# Reading side-chain replacements in a minibinder for a Lecanorineae MIT domain protein

The target, an MIT domain-containing protein from Lecanorineae: MASLIYDSRKEILSEALHKAENAVFFDDRGNYADAIRAYGSSCALLGQVMRTTLKSVDRATVETIRTSYIKRIYELQGSLGPMSPRF

The starting binder, 82 residues long: DDDLLQDLLEKFISRIRFLREIYRKVREVMAYGDMGEEIEEVERLFRRYRAAGDDDEELERVAEEIRRILEEVLRRIRAEER

Predicted starting complex, target first:
Amino acid sequence: MASLIYDSRKEILSEALHKAENAVFFDDRGNYADAIRAYGSSCALLGQVMRTTLKSVDRATVETIRTSYIKRIYELQGSLGPMSPRF
Amino acid sequence: DDDLLQDLLEKFISRIRFLREIYRKVREVMAYGDMGEEIEEVERLFRRYRAAGDDDEELERVAEEIRRILEEVLRRIRAEER
């Protein structure tokens, strides 16, 4: 039974920001594997925020941020290439 | 409550934009070379920034100081290139 969940959107969004800050740091340093993981973690948390009740403006903002990180993940996955694939 | 969420989202966007701006500027300074002392100070300030958590006043103070240092260094670099 979903009872009243304390308004955790602030806490979830704060954690999503923390992950995004780490992602941008790793991205800048060329640590793309860790950047991808951190962007993905941020996206998952932003997805949780999107499943809450939001004004249309706020939902659009969260969607825009999440979409930009998904796009960056795809770009970084392409940059990794088969650096250490099995032969 | 709704206005609070929008404020948090604006802070989210602003902080990420700030980090990308600063990392880009640091790379420009490092590509020029020989600004190690200034870059070390920016690194110390970044540690304060990351440690500030949700202290918006500390975040703003540290961010402004980081910007000041980098803009001064970039101004000097650009002047030397002329």

The site is largely helical. The binder's first helix lays L9, F12 and I16 along a nonpolar stretch of the target that includes L13, L17, A20, V24, V62 and I65. Salt bridges flank it, joining binder D3 to target K55 and binder R27 to target D28. From the second helix, binder R50 hydrogen-bonds to target N22.

Every complex here is modeled, and every binding outcome is predicted from those models rather than measured. Replacements are always in the binder, and each mutant is made from and compared with the baseline, the best design so far.

## 1. How does L9I/F12L/R20H fare?

Prediction: The mutant is expected to bind far worse. The binder sits differently, with I9 losing target D58, T61 and V62, and H20 moving from target V24 to I65 and S68. Where F12 reached from target L13 across to Y69, L12 meets only K10 and L13, suggesting that leucine fills this pocket poorly.

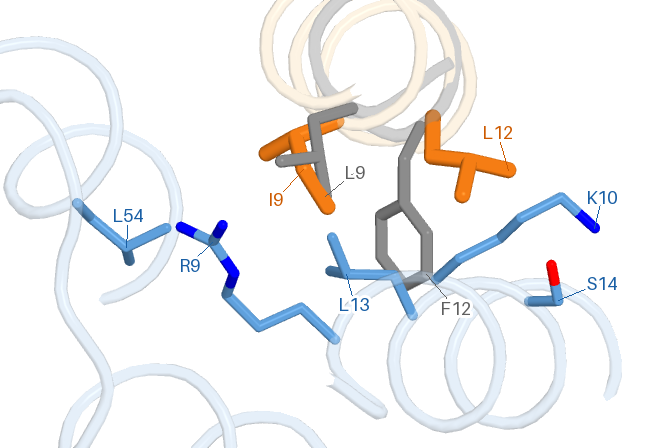
F12L and L9I near target R9, K10 and L13, with the old binder laid onto the new pose; old side chains are gray, new ones orange and target residues blue. Only one of the repeated predictions is pictured each time, with dashes for its possible hydrogen bonds; the text follows the consensus of the predictions, so the two can differ.

## 2. What follows from Q6V/F12Y/I16V?

Prediction: A large loss of affinity is expected. Binder V6, like Q6, only grazes target D58. Y12 keeps just target L17, perhaps because its hydroxyl does not fit the pocket. The shorter V16 merely brushes the target, and binder R50 loses its hydrogen bond.

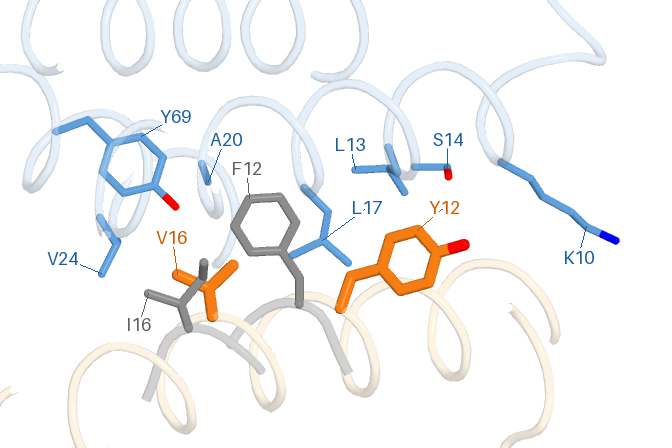
F12Y and I16V with target L13, L17, A20 and Y69.

## 3. What does L8W/F12L/R15P do?

Prediction: It is predicted to weaken binding sharply. The model cannot place the binder reliably, so the new contacts are unknown. Binder L8 lay against target K10, and R15 against L17. Proline may disrupt the first helix just as F12 gives up its ring.

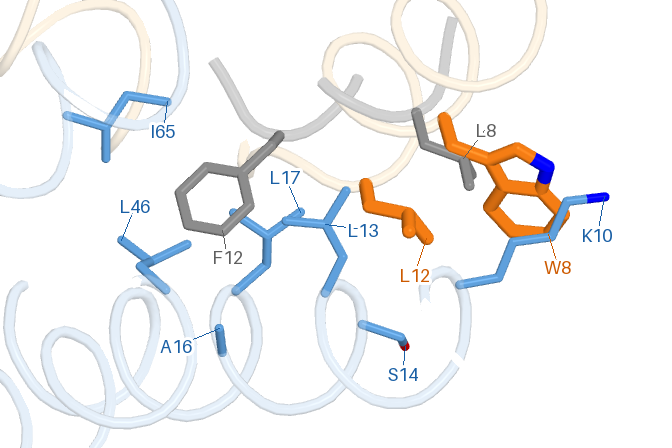
F12L and L8W with target K10, L13, L17 and I65.

## 4. How does D3T/L19G/R20A compare?

Prediction: The predicted loss is large, and no dependable pose emerges. The replacements remove the charge that paired with target K55 and the side chains resting on target E21 and V24. Glycine may also loosen the helix.

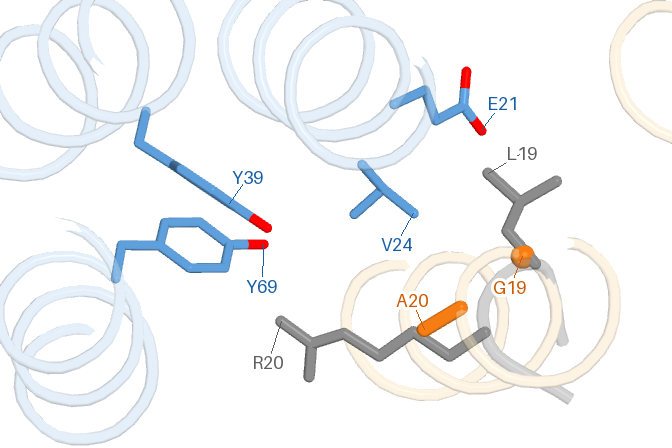
R20A and L19G with target E21, V24 and Y69.

## 5. What happens with F12H/I22A/E58R?

Prediction: This mutant is predicted to bind better and becomes the baseline. Binder H12 gives up target L13, A20 and L46 but keeps A16, L17, I65 and Y69, adding a hydrogen bond to Y69. A compact polar ring plausibly suits a pocket bordered by a tyrosine hydroxyl.

Binder E43 also gains a salt bridge to target R29, and R27 a hydrogen bond to the backbone of target D28. Binder positions 22 and 58 make no lasting target contact before or after, though indirect effects remain possible.

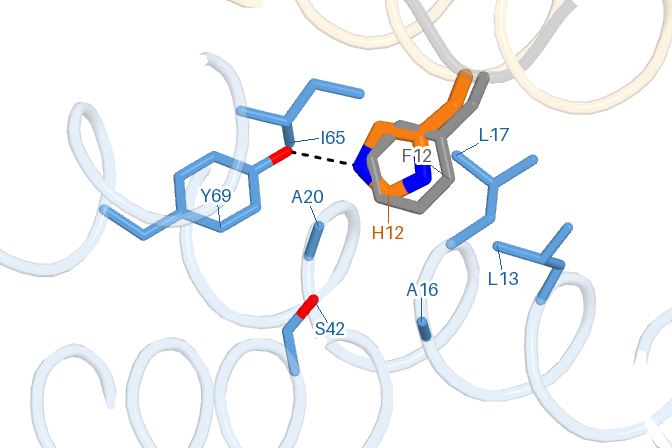
F12H with target A16, L17, I65 and Y69.

## 6. Where does Y23L/E43D/R50P lead?

Prediction: It is expected to reduce affinity greatly. Binder L23 keeps target D28 but loses V24 and F25, while D43 preserves the bridge to R29. P50, like R50 in this baseline, only skims the target, but proline could distort the second helix.

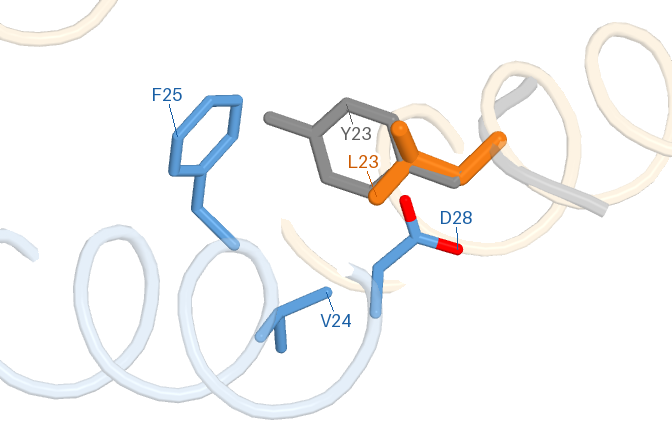
Y23L with target V24, F25 and D28.

## 7. What is the effect of L9K/I13W/R50Q?

Prediction: Binding is predicted to be much weaker. Binder K9 forms a salt bridge with target D58 but abandons L13 and V62, and an exposed charge pair may not repay that lost burial. W13 stays on target I65, Q50 has no stable contact, and binder E43 loses its bridge.

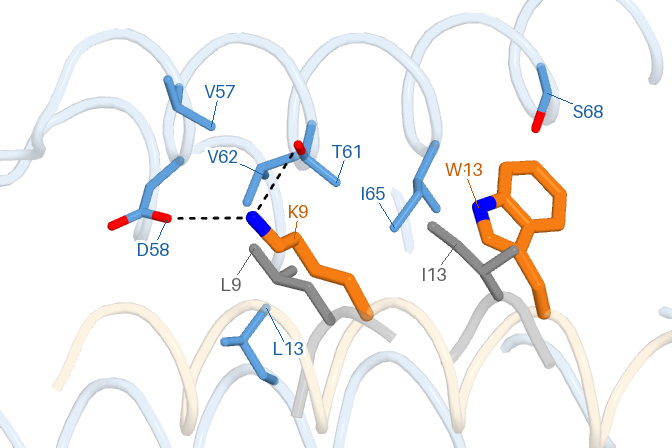
L9K and I13W with target L13, D58, V62 and I65.

## 8. How does D1W/I13M/Y23W turn out?

Prediction: This is a predicted loss. Binder W1 finds target R9, and W23 trades V24 and F25 for R29 and a hydrogen bond to the D28 backbone. However, the pose shifts, M13 leaves target I65, and binder L9 loses L13 and D58. The bulky rings may gain peripheral contacts at the center's expense.

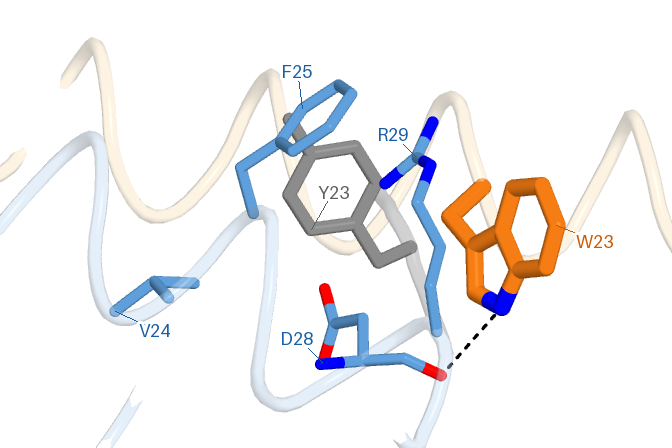
Y23W with target V24, F25, D28 and R29.

## 9. What comes of L8Q/I13W/R50L?

Prediction: A steep drop in affinity is expected. Binder Q8 keeps target K10 and L13, adding a hydrogen bond to the K10 backbone, and W13 extends from target I65 to S68 and Y69. L50 loses arginine's light touch on the target. These contacts do not explain so large a loss.

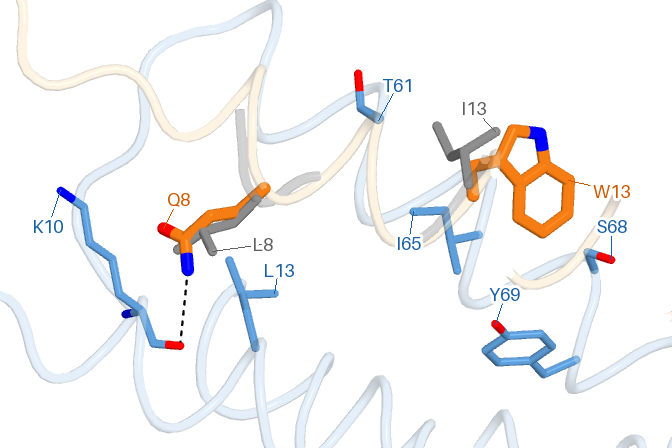
L8Q and I13W with target K10, L13, I65 and Y69.

## 10. What about L9F/R15F/R50K?

Prediction: The mutant is predicted to bind far worse, with its placement uncertain. Rigid rings may fit badly where binder L9 nestled between target L13 and V62 and R15 lay on L17. K50 keeps arginine's charge but offers fewer hydrogen-bond donors.

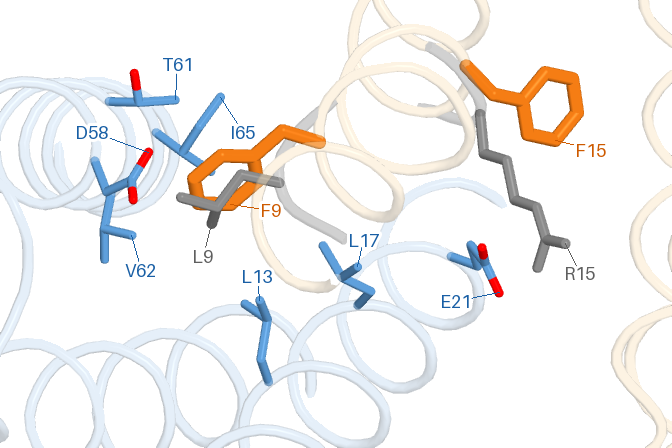
L9F and R15F with target L13, L17 and V62.

## 11. What does D1W/D2A/R50D bring?

Prediction: It brings a large predicted loss and no trustworthy pose. The binder sheds acidic side chains at its tip, where D2 grazed target R9 and K55, and places an acid at position 50, near target E21. Both changes could worsen the charge match.

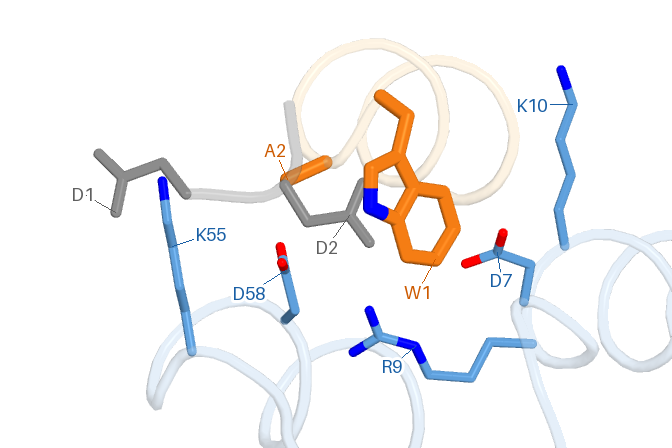
D2A and D1W with target R9, K10 and K55.

## 12. How does binding respond to D2F/D3L/I16N?

Prediction: These replacements are expected to reduce affinity heavily. Binder F2 and L3 lose the aspartates' light contact with target K55. N16 hydrogen-bonds to target Y69 but gives up packing against L17, A20, E21 and V24, a mostly nonpolar patch that probably suits an amide poorly.

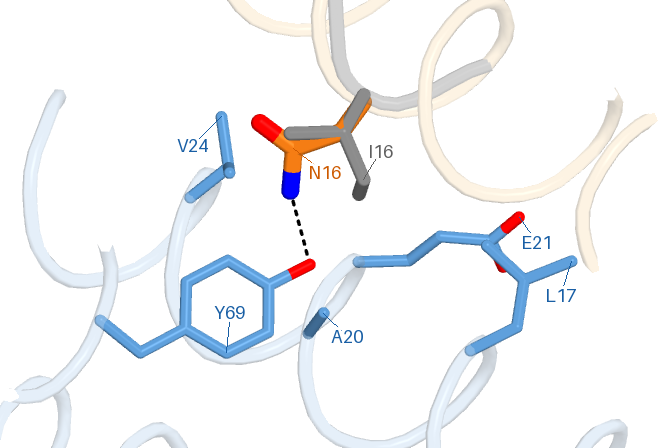
I16N with target L17, A20, V24 and Y69.

## 13. What results from L9V/I16F/R20M?

Prediction: Affinity is expected to fall sharply, and the model settles on no clear pose. Binder V9 may be too short to span target L13 and V62, while F16 may crowd target A20. M20 removes the charge beside target V24.

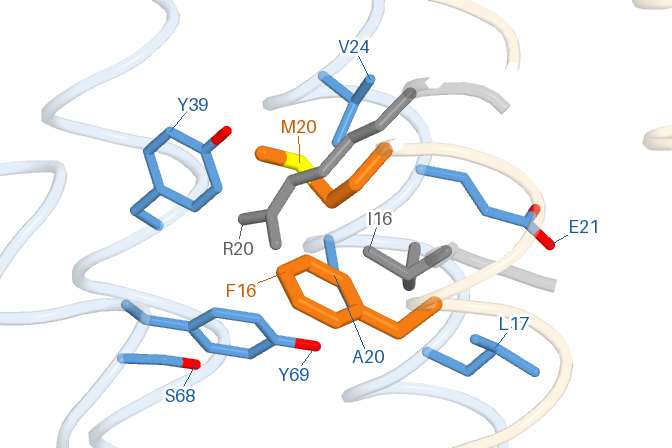
I16F and R20M with target L17, A20 and V24.

## 14. How does D1S/I16V/Y23L perform?

Prediction: It is predicted to strengthen binding and becomes the baseline. The backbone of binder S1 hydrogen-bonds to target Y6, where D1 had no steady partner. V16 makes lighter contact than I16, and L23 keeps target F25 and D28 while losing V24.

Binder L19 and F46 now meet target F25, and Y49 hydrogen-bonds to E21, although the bridge from binder E43 disappears. Smaller side chains may let both helices settle around F25. I16V and Y23L each appeared in an earlier predicted loss, so the combination seems to matter.

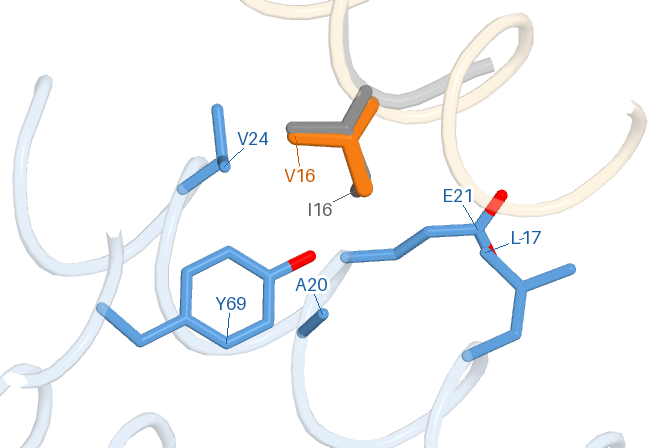
I16V with target L17, A20, V24 and Y69.

## 15. What changes with L5Y/H12F/L23H?

Prediction: The mutant is expected to bind much worse. Binder Y5 and H23 form hydrogen bonds to target T52 and D28, but the pose shifts. F12 lacks histidine's bond to target Y69, H23 leaves F25, and binder D2 loses its bridge to K55. The new bonds apparently do not compensate.

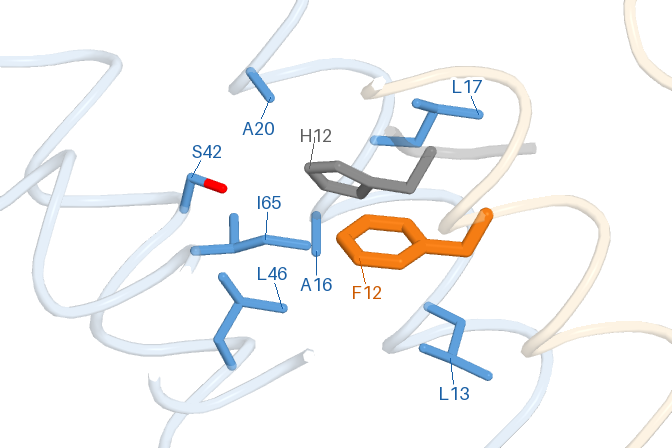
H12F with target L13, A16, L17 and L46.

## 16. Where does L5I/R20Y/Y49R land?

Prediction: It is predicted to weaken binding. Binder I5 adds target R9 and L13 to its contact with D58, and R49 turns the hydrogen bond with E21 into a salt bridge. Yet Y20 leaves target V24 for S84, binder R50 loses F25, and binder D54 loses its hydrogen bond to S14. These losses may outweigh the gains.

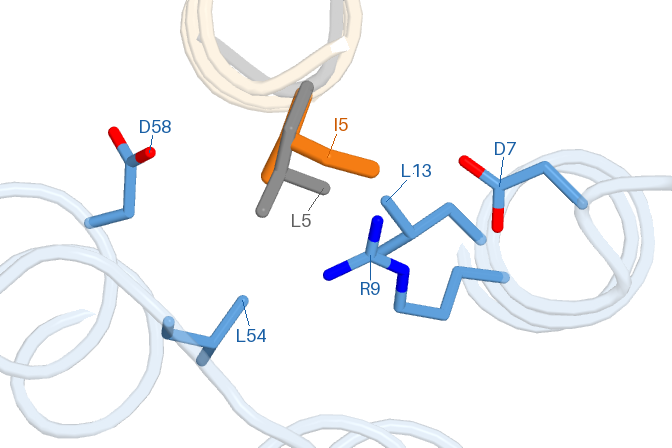
L5I with target R9, L13 and D58.

## 17. What is the outcome of L8W/L9K/V16M?

Prediction: Affinity is expected to decline. Binder W8 reaches target L46 and I65, and M16 rests on A20, E21 and V24. However, K9 keeps only target T61, H12 loses its packing on A16 and Y69, and binder I13 leaves I65. The larger side chains may displace their neighbors.

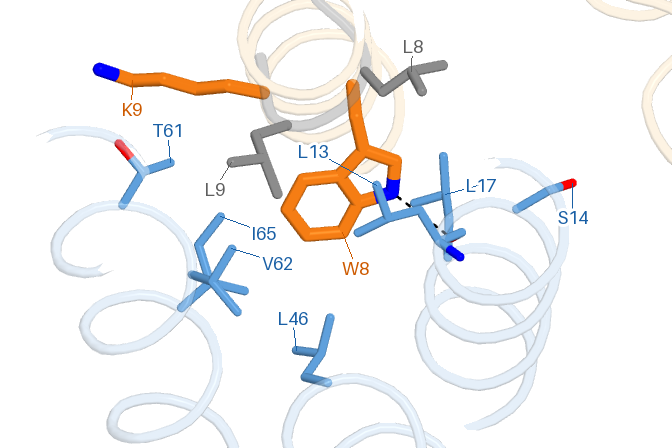
L8W and L9K with target L13, L46, T61 and I65.

## What this target wants

The best design is mutant 14, which carries D1S/F12H/I16V/I22A/Y23L/E58R. It is predicted to bind far better than the start, and its interface is modeled with confidence.

Its sequence: SDDLLQDLLEKHISRVRFLREALRKVREVMAYGDMGEEIEEVERLFRRYRAAGDDDERLERVAEEIRRILEEVLRRIRAEER

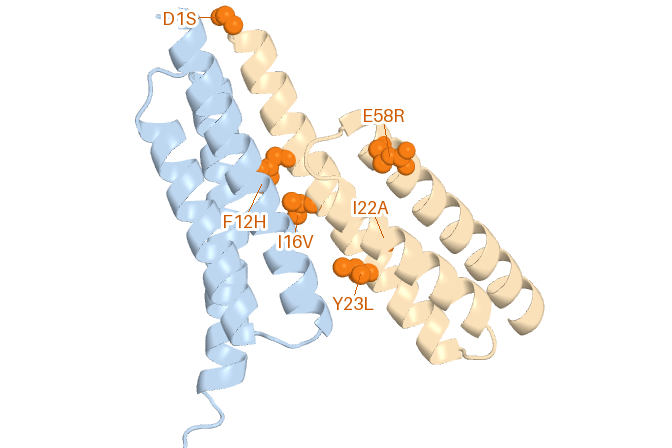
The final complex, with the target pale blue, the binder pale orange and side chains that differ from the start as orange spheres.

No replacement was tried alone, so these preferences are inferences. The predictions favor a first helix with medium-sized aliphatic side chains: L8 on target K10 and L13, L9 between L13 and V62, and I13 on I65. They favor histidine at binder position 12, bonded to target Y69, and valine or isoleucine at 16. Binder L19, L23 and F46 gather around target F25, while R15 and R20 lie on target L17 and V24.

Around this core, the predictions favor matched polar partners: binder D2 with target K55, R27 with D28, Y49 with E21, R50 with N22 and D54 with S14. Every mutant replacing binder L9, R20 or R50 is a predicted loss. The predictions also disfavor proline or glycine in the contacting helices, added tryptophans, and new polar contacts that cost nonpolar packing at positions 9 and 16.